Biochemist: A methionine stands in a helix at this site, on a DUF3805 domain-containing protein from Spirochaetia, and we have a 78-residue minibinder to set against it.

The target is: MKRFRGTFFDLEYSDTWEMEIIENVPCFFDPDGIGALQAAAFREPEGTPFNPIEQLGAYLERHGLTLDTDRVAVFDLPSGLQAAACEFMKDDRFWLVNCIVKGDKMLLMLWNSDALPDADTAEAIGRTVMTIRFYD

The starting binder is: MLEVLVKKSKEENVTEITVEVYVEKGGKIKHYKARLRPLSKKGRFSFYFYSLAKAFAEYIYERVDPDSDVYIYIYFYN

A model of the two together, with the target as the first chain:
């Protein structure tokens, strides 16, 4: 696993994947694959704790979509962070969004691809998400 | 020193996945637990959600002392 260190978080990603920073957002991808995983970091300016379900809803709304609660999952990370994830299709592309939070810190892990990822790619995304830690 | 137990009710009706990892070394035990559940009671688990359960256990297993005894329990509830 390769390591990426951001402003308040770190994560690990597959040894066969590459990383590029585009407009201050790190993007992780398999050069032979169909998509990319972006890590977008946010701080709440008033110090109010983030709610991951609210943030998924807000993200979809900015893209003209309504969050389908039947397609949202909630889960815990080994680091103790709380997370929610959803999947959707827009403009013939697949999106998988993980929202990871602790207090006033939020990380959006955004997967976008031409088609549904295969099992190996889905597992690589999940492994990366489970490695996420926030700095105190 | 790895033991894995998977208990399923029925996959089509799964409403929660629980992952527990016990790490024992020198008579001391650490316990890690995660719950993965759909937000809605009508929600469905995608393959990605099952892969998250696996990834939780793998994260812990890969980072424990190799002399440890590791017990992984994955429960599928309906």
């Amino acid at each position: 696993m390769k390591r990426f260190r951001g402003t308040f978080f770190d994560l690990e990603y597959s040894d066969t994947w590459e990383m590029e920073i585009i407009e201050n957002v790190p993007c992780f991808f398999d050069p032979d694959g169909i998509g990319a995983l972006q890590a977008a970091a946010f701080r709440e300016p008033e110090g109010t704790p983030f709610n991951p379900i609210e943030q998924l809803g807000a993200y979809l709304e900015r893209h003209g979509l309504t969050l389908d609660t039947d397609r949202v999952a909630v889960f815990d990370l080994p680091s103790g962070l709380q997370a929610a994830a959803c999947e959707f299709m827009k403009d013939d592309r697949f999106w998988l969004v993980n929202c990871i939070v602790k207090g006033d810190k939020m990380l959006l892990m955004l997967w976008n691809s031409d088609a549904l990822p295969d099992a190996d790619t889905a597992e690589a995304i999940g492994r990366t998400v489970m490695t996420i830690r926030f700095y105190d | 020193m790895l033991e894995v137990l998977v208990k399923k009710s029925k996959e089509e009706n799964v409403t929660e996945i629980t992952v527990e990892v016990y790490v024992e070394k020198g008579g001391k035990i650490k316990h890690y637990k995660a719950r993965l559940r759909p937000l809605s009671k009508k929600g469905r688990f995608s393959f990605y959600f099952y892969s998250l359960a696996k990834a939780f256990a793998e994260y812990i297993y890969e980072r424990v002392d190799p002399d440890s005894d590791v017990y992984i329990y994955i429960y599928f509830y309906n």

How do they meet?

Structural biologist: Every structure and binding outcome here comes from prediction, with nothing measured. The methionine is target M130, which L52, A55 and F56 of the binder's first helix lean against. That helix also reaches the target's sheet, while the binder's third strand and the following loop make backbone hydrogen bonds with target V74 and V72. Each step is compared with the incumbent, the best design so far.

Biochemist: What happens with L36R in that strand and S46N in the loop?

Structural biologist: A large predicted loss. Binder L36 originally rests against target F75, and S46 hydrogen-bonds to target E87. The variant cannot be placed reliably, so its contacts are unknown. A charge may suit that aromatic neighbour poorly, but either replacement could be responsible.

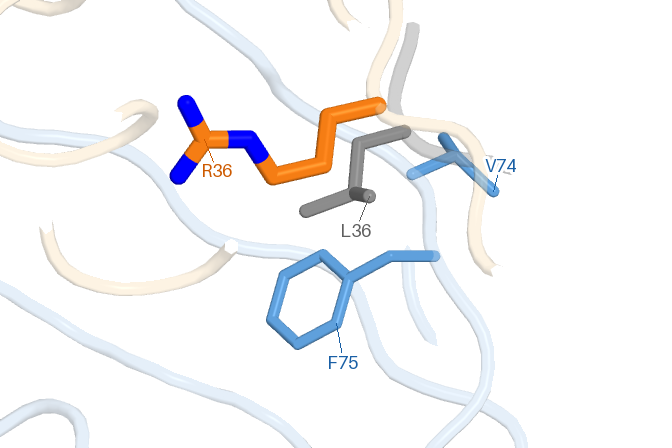
L36R beside target V74 and F75, with the old side chain gray, the new one orange and target residues blue, as in all the close-ups. Throughout, dashed lines are the polar contacts of just the one model drawn; only those that persist from model to model count as bonds in the text.

Biochemist: And L39Y with S46K, both in the loop?

Structural biologist: The predicted loss is large here too. Y39 keeps the leucine's contacts with target I53, T69 and V72 and adds V74. K46 touches target E87 without the serine's hydrogen bond, and sits near the like charge of target R71. Repulsion or the bulkier ring could be the cost.

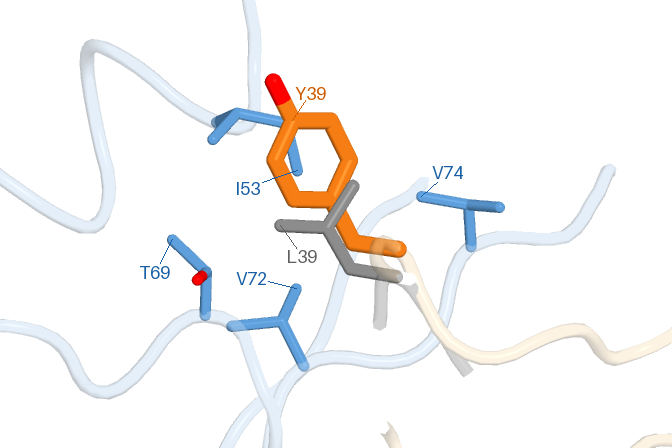
L39Y with target I53, T69, V72 and V74.

Biochemist: In the helix, what about Y48L with F56L?

Structural biologist: They bring a large predicted loss, and no dependable pose. Binder Y48 normally lies against target L96, N98, I125 and G126, hydrogen-bonding to N98, while F56 covers target L77, P78 and M130. Leucines may fill these spaces poorly, though this step cannot separate them.

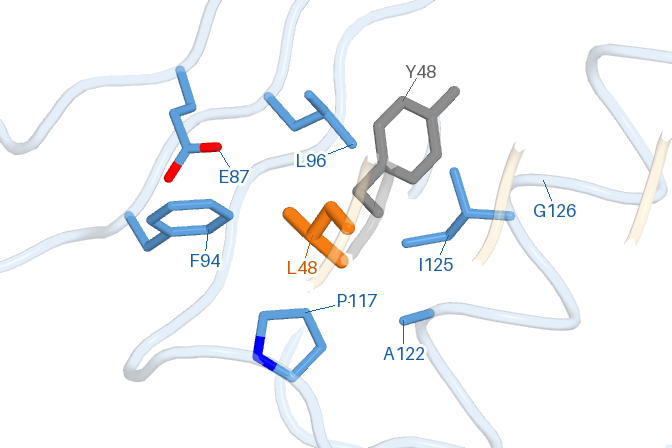
Y48L with target E87, F94, L96, P117, A122, I125 and G126.

Biochemist: What does L36I do alone?

Structural biologist: The prediction is essentially unchanged. Isoleucine meets target F75 as leucine does, so this strand position seems to accept either branched hydrocarbon. The starting design remains the incumbent.

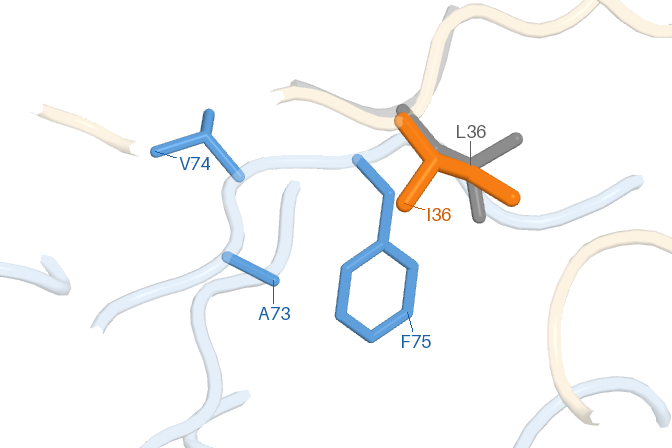
L36I beside target A73, V74 and F75.

Biochemist: And F56S?

Structural biologist: That alone causes a large predicted loss. Serine still reaches target M130 but gives up L77 and P78. A small polar side chain probably leaves bare a nonpolar patch that the ring covers.

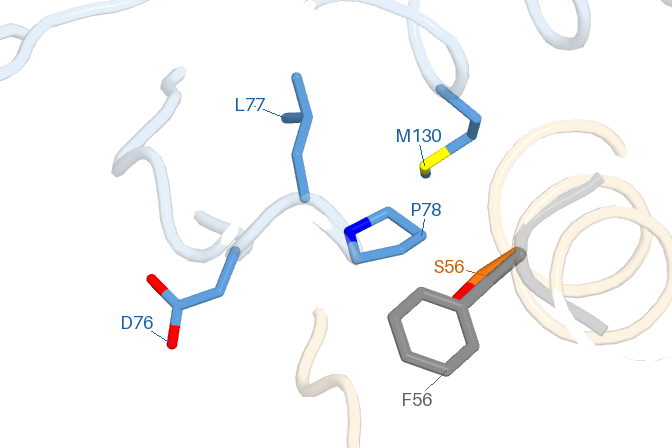
F56S with target D76, L77, P78 and M130.

Biochemist: How does L39I fare together with Y48Q?

Structural biologist: With a large predicted loss, and a placement too uncertain to read. Isoleucine branches closer to the backbone, which might disturb the fit against target I53, T69 and V72. Glutamine can hydrogen-bond but has no ring to lay against target L96 and I125. Neither effect is isolated.

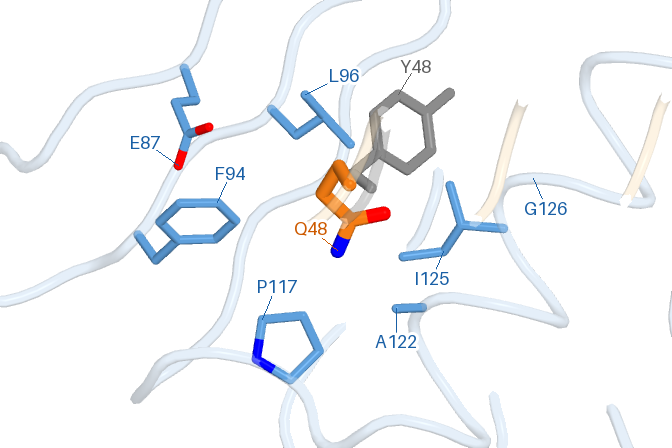
Y48Q with target E87, F94, L96, P117, A122, I125 and G126.

Biochemist: Next is E11S, in a loop, with E58R in the helix.

Structural biologist: The pair gives a large predicted loss. Binder position 11 has no lasting target contact with either residue. E58 only grazes target R127, whereas R58 lies against it, positive beside positive. Repulsion is plausible, though an effect of E11S on the binder's own fold remains possible.

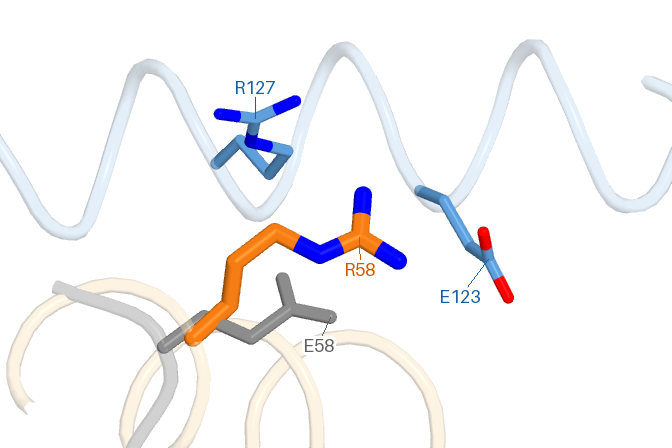
E58R near target E123 and R127.

Biochemist: What about Y48F by itself?

Structural biologist: A large loss is predicted. The ring still meets target L96, I125 and G126, but the contact and hydrogen bond with N98 disappear. Since only a hydroxyl is removed, I infer that this largely nonpolar recess needs a partner for its asparagine.

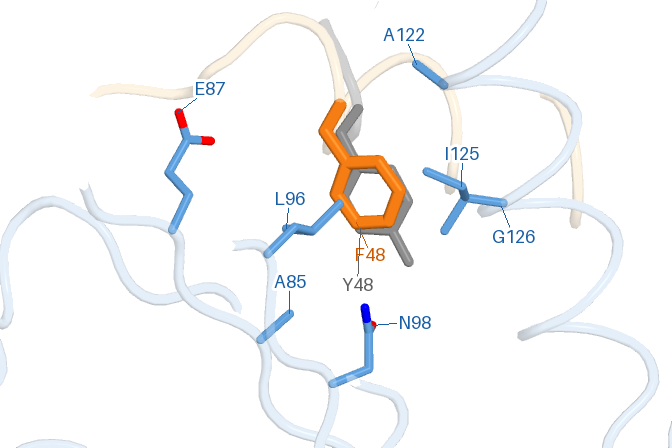
Y48F with target A85, E87, L96, N98, A122, I125 and G126.

Biochemist: And P38A, in the third strand?

Structural biologist: This yields a predicted gain and becomes the incumbent. Both residues merely brush target V72 and A73, so direct contacts do not explain it. Proline restricts the backbone and lacks an amide hydrogen, so alanine may let the strand sit more comfortably. Elsewhere, binder Y59 picks up target M130.

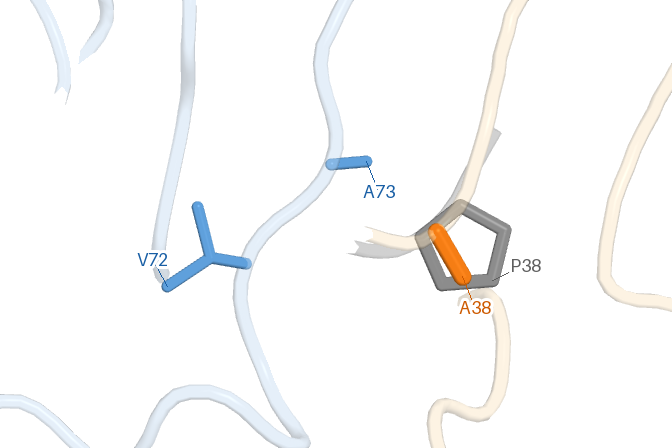
P38A beside target V72 and A73.

Biochemist: With A38 in place, what of R35K in the strand and Y59F in the helix?

Structural biologist: They produce a predicted loss. Lysine, like arginine, only skims target V74, F75 and D76, and F59 keeps the tyrosine's contacts with target P78, M130 and T131. Those contacts offer no explanation.

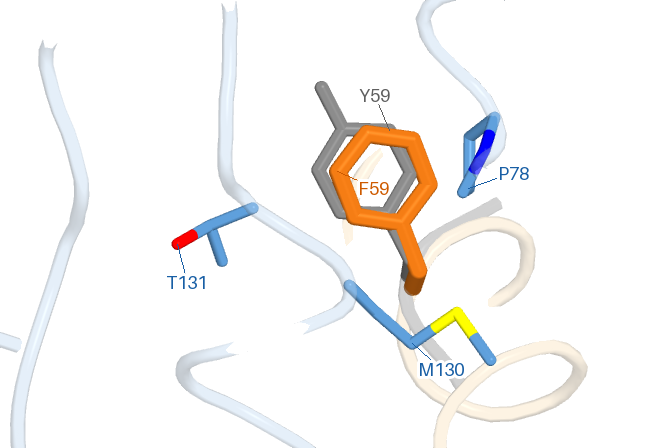
Y59F with target P78, M130 and T131.

Biochemist: Then F47M with Y59T, at opposite ends of the helix's binding face?

Structural biologist: The predicted standing holds level, so the incumbent stays. M47 keeps target A119 but loses A122 and E123. T59, though much smaller than tyrosine, still reaches target P78, M130 and T131. In this combination, neither position seems to require a ring.

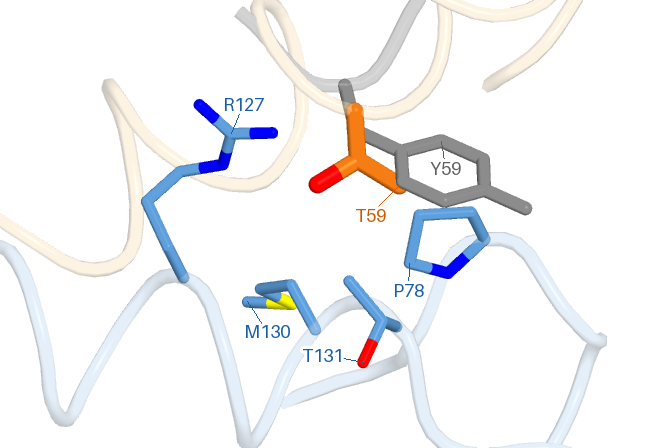
Y59T with target P78, R127, M130 and T131.

Biochemist: How about F47Y with S51K, a helical turn apart?

Structural biologist: Neither gain nor loss is predicted. Y47 keeps target A119 and A122 and trades E123 for D118. S51 touches target E123, while K51 forms a salt bridge with it and also reaches A119 and A122. An exposed salt bridge may barely repay the water it displaces. Neither replacement is kept.

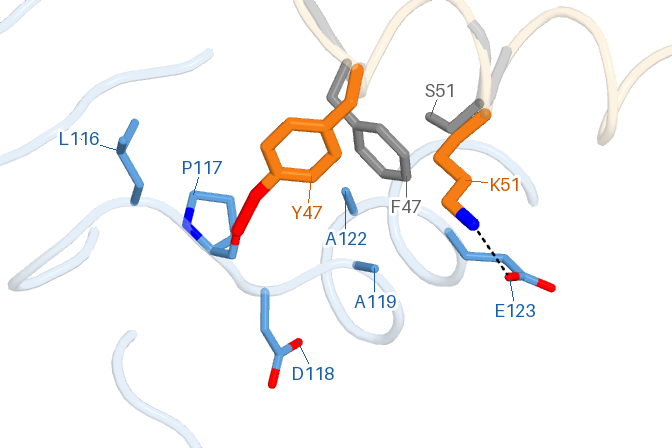
F47Y and S51K with target L116, P117, D118, A119, A122 and E123.

Biochemist: And S40H in the loop with L52M in the helix?

Structural biologist: Together they incur a large predicted loss. Position 40 moves its hydrogen bond from target D70 to T69. M52 keeps the leucine's contacts with target F75, G126 and M130 and adds V129, while binder Y48 and F49 lose target G126 and F75 respectively. The longer chain may unsettle its neighbours, but histidine could also contribute.

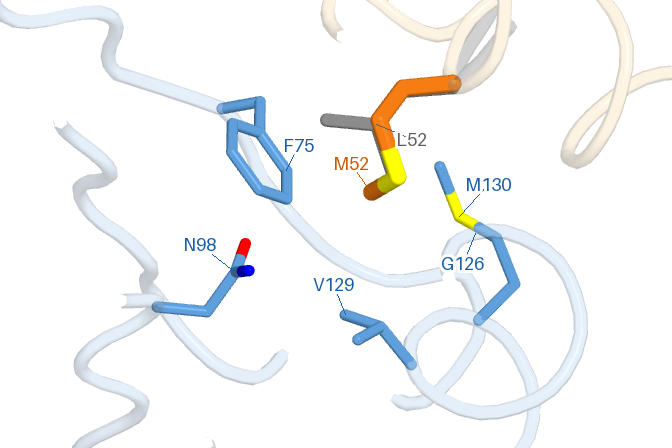
L52M with target F75, N98, G126, V129 and M130.

Biochemist: What does F56L do without a second replacement?

Structural biologist: It carries a large predicted loss, even though leucine touches target P78 and M130 just as the incumbent's phenylalanine does. Taken with F56S, this suggests that the ring's size or flat shape matters, beyond its being nonpolar.

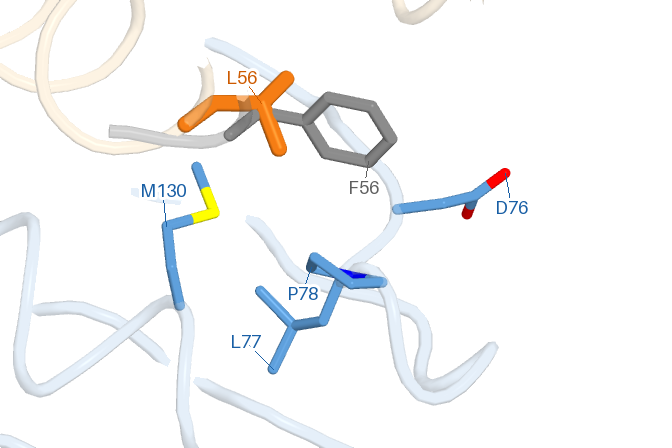
F56L with target D76, L77, P78 and M130.

Biochemist: And Y59F on its own?

Structural biologist: The result is a predicted loss, so the earlier one does not need R35K to account for it. Contacts with target P78, M130 and T131 persist. Tyrosine and the tolerated threonine share a hydroxyl, hinting that some polarity helps, although no hydrogen bond to the target shows why, and threonine appears only alongside F47M.

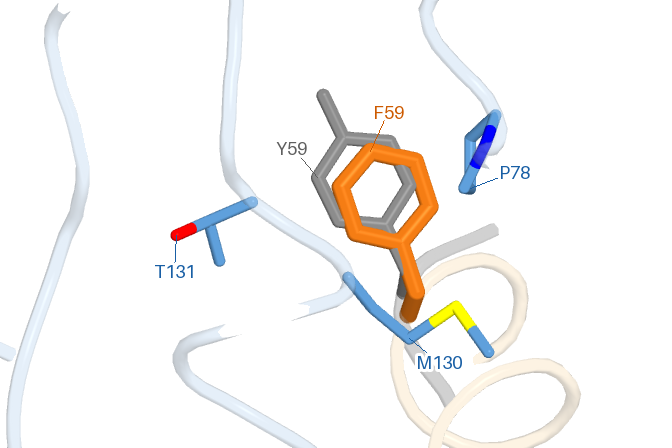
Y59F alone, against target P78, M130 and T131.

Biochemist: What comes of A34N in the strand with F45L in the loop?

Structural biologist: A predicted gain, and both join A38 in the incumbent. A34 has no stable target contact, whereas N34 lies against target D76 and hydrogen-bonds to its backbone. L45 largely withdraws from target A73, which F45 touches. The new bond may secure the strand, but the credit belongs to the pair.

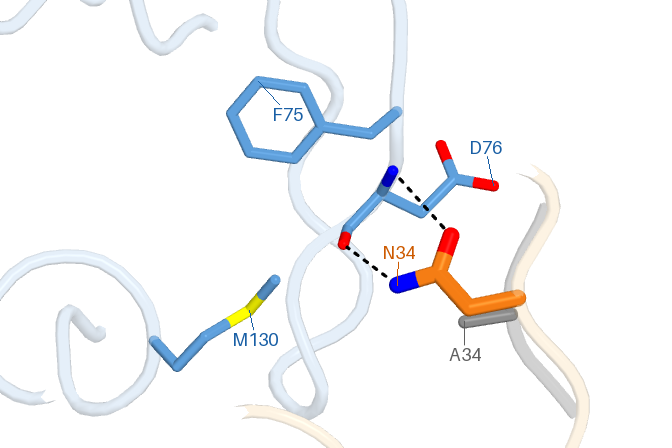
A34N with target F75, D76 and M130.

Biochemist: On that design, what about S40K and K42E in the loop?

Structural biologist: The prediction hardly moves, and the incumbent is retained. K40 exchanges the serine's hydrogen bond to target D70 for one to T69, and E42 loses the lysine's faint contact with D70. Histidine makes the same switch at position 40, so that switch alone probably does not explain the loss with L52M.

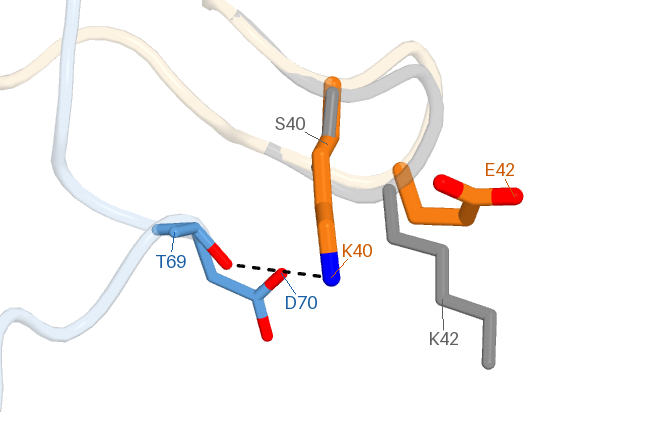
S40K and K42E near target T69 and D70.

Biochemist: And Y48Q with A55P, both in the helix?

Structural biologist: These lead to a large predicted loss, and the binder shifts. Q48 leaves target L96, N98 and I125 and only brushes A73. P55 keeps the alanine's contacts with target G126 and R127 but loses M130. Proline tends to distort a helix, and the tyrosine's hydrogen bond is gone, so both may contribute.

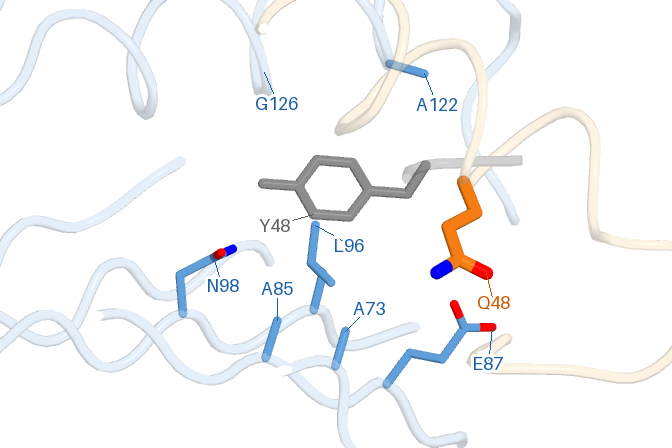
Y48Q with target A73, A85, E87, L96, N98, A122 and G126.

Biochemist: What about K42E with R44F in the loop?

Structural biologist: A loss is predicted. Both original residues just graze target D70. E42 instead skims target R71, while F44 reaches target F94, P117 and A122 and makes a backbone hydrogen bond to E87. Binder F49 loses target F75. The loop may be rearranging at a cost that outweighs its new contacts, though neither replacement is isolated.

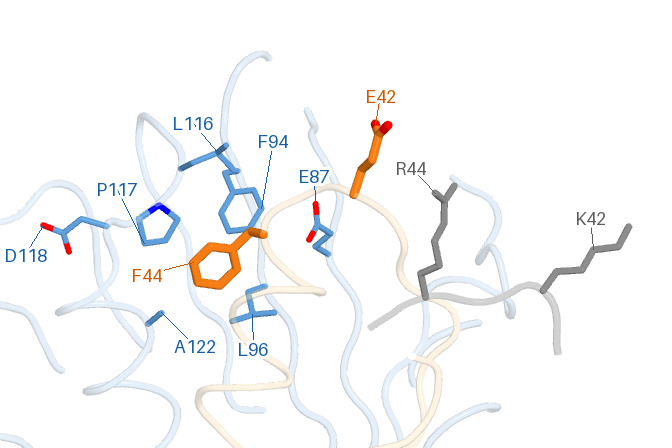
R44F and K42E, with the old binder laid onto the new pose, near target E87, F94, L96, L116, P117, D118 and A122.

Biochemist: Which design comes out best overall?

Structural biologist: The one carrying A34N, P38A and F45L. It shows a large predicted gain over the start, with a confidently modelled interface.

Its sequence is: MLEVLVKKSKEENVTEITVEVYVEKGGKIKHYKNRLRALSKKGRLSFYFYSLAKAFAEYIYERVDPDSDVYIYIYFYN

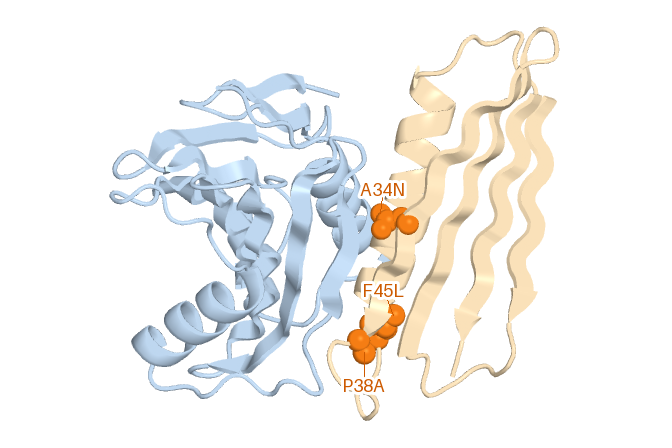
The whole final complex, with the target pale blue, the binder pale orange and side chains that differ from the start as orange spheres.

Biochemist: So what does this target want from a binder?

Structural biologist: The predictions favor a helix presenting tyrosine at 48, with its ring against target L96 and I125 and its hydroxyl at N98, and phenylalanine at 56, over target P78 and M130. Between them, the best design retains L52 and A55 against M130. Position 59 appears to prefer a hydroxyl-bearing residue, while 47 and 51 seem more permissive. Binder K54, E58 and R63 complement target E123, R127 and E12.

Alongside, they favor a strand and loop bonded to the backbone of target V72 and V74, with leucine or isoleucine at 36, alanine over proline at 38, and N34 together with L45. Binder L39 stays against target I53, T69 and V72, and S46 bonds to target E87.

The clearest things to avoid are removing the hydroxyl at 48, shrinking the side chain at 56 and placing phenylalanine at 59. Paired replacements also caution against positive charges beside target R71 or R127 and proline within the helix. Extra contacts alone do not ensure a predicted gain.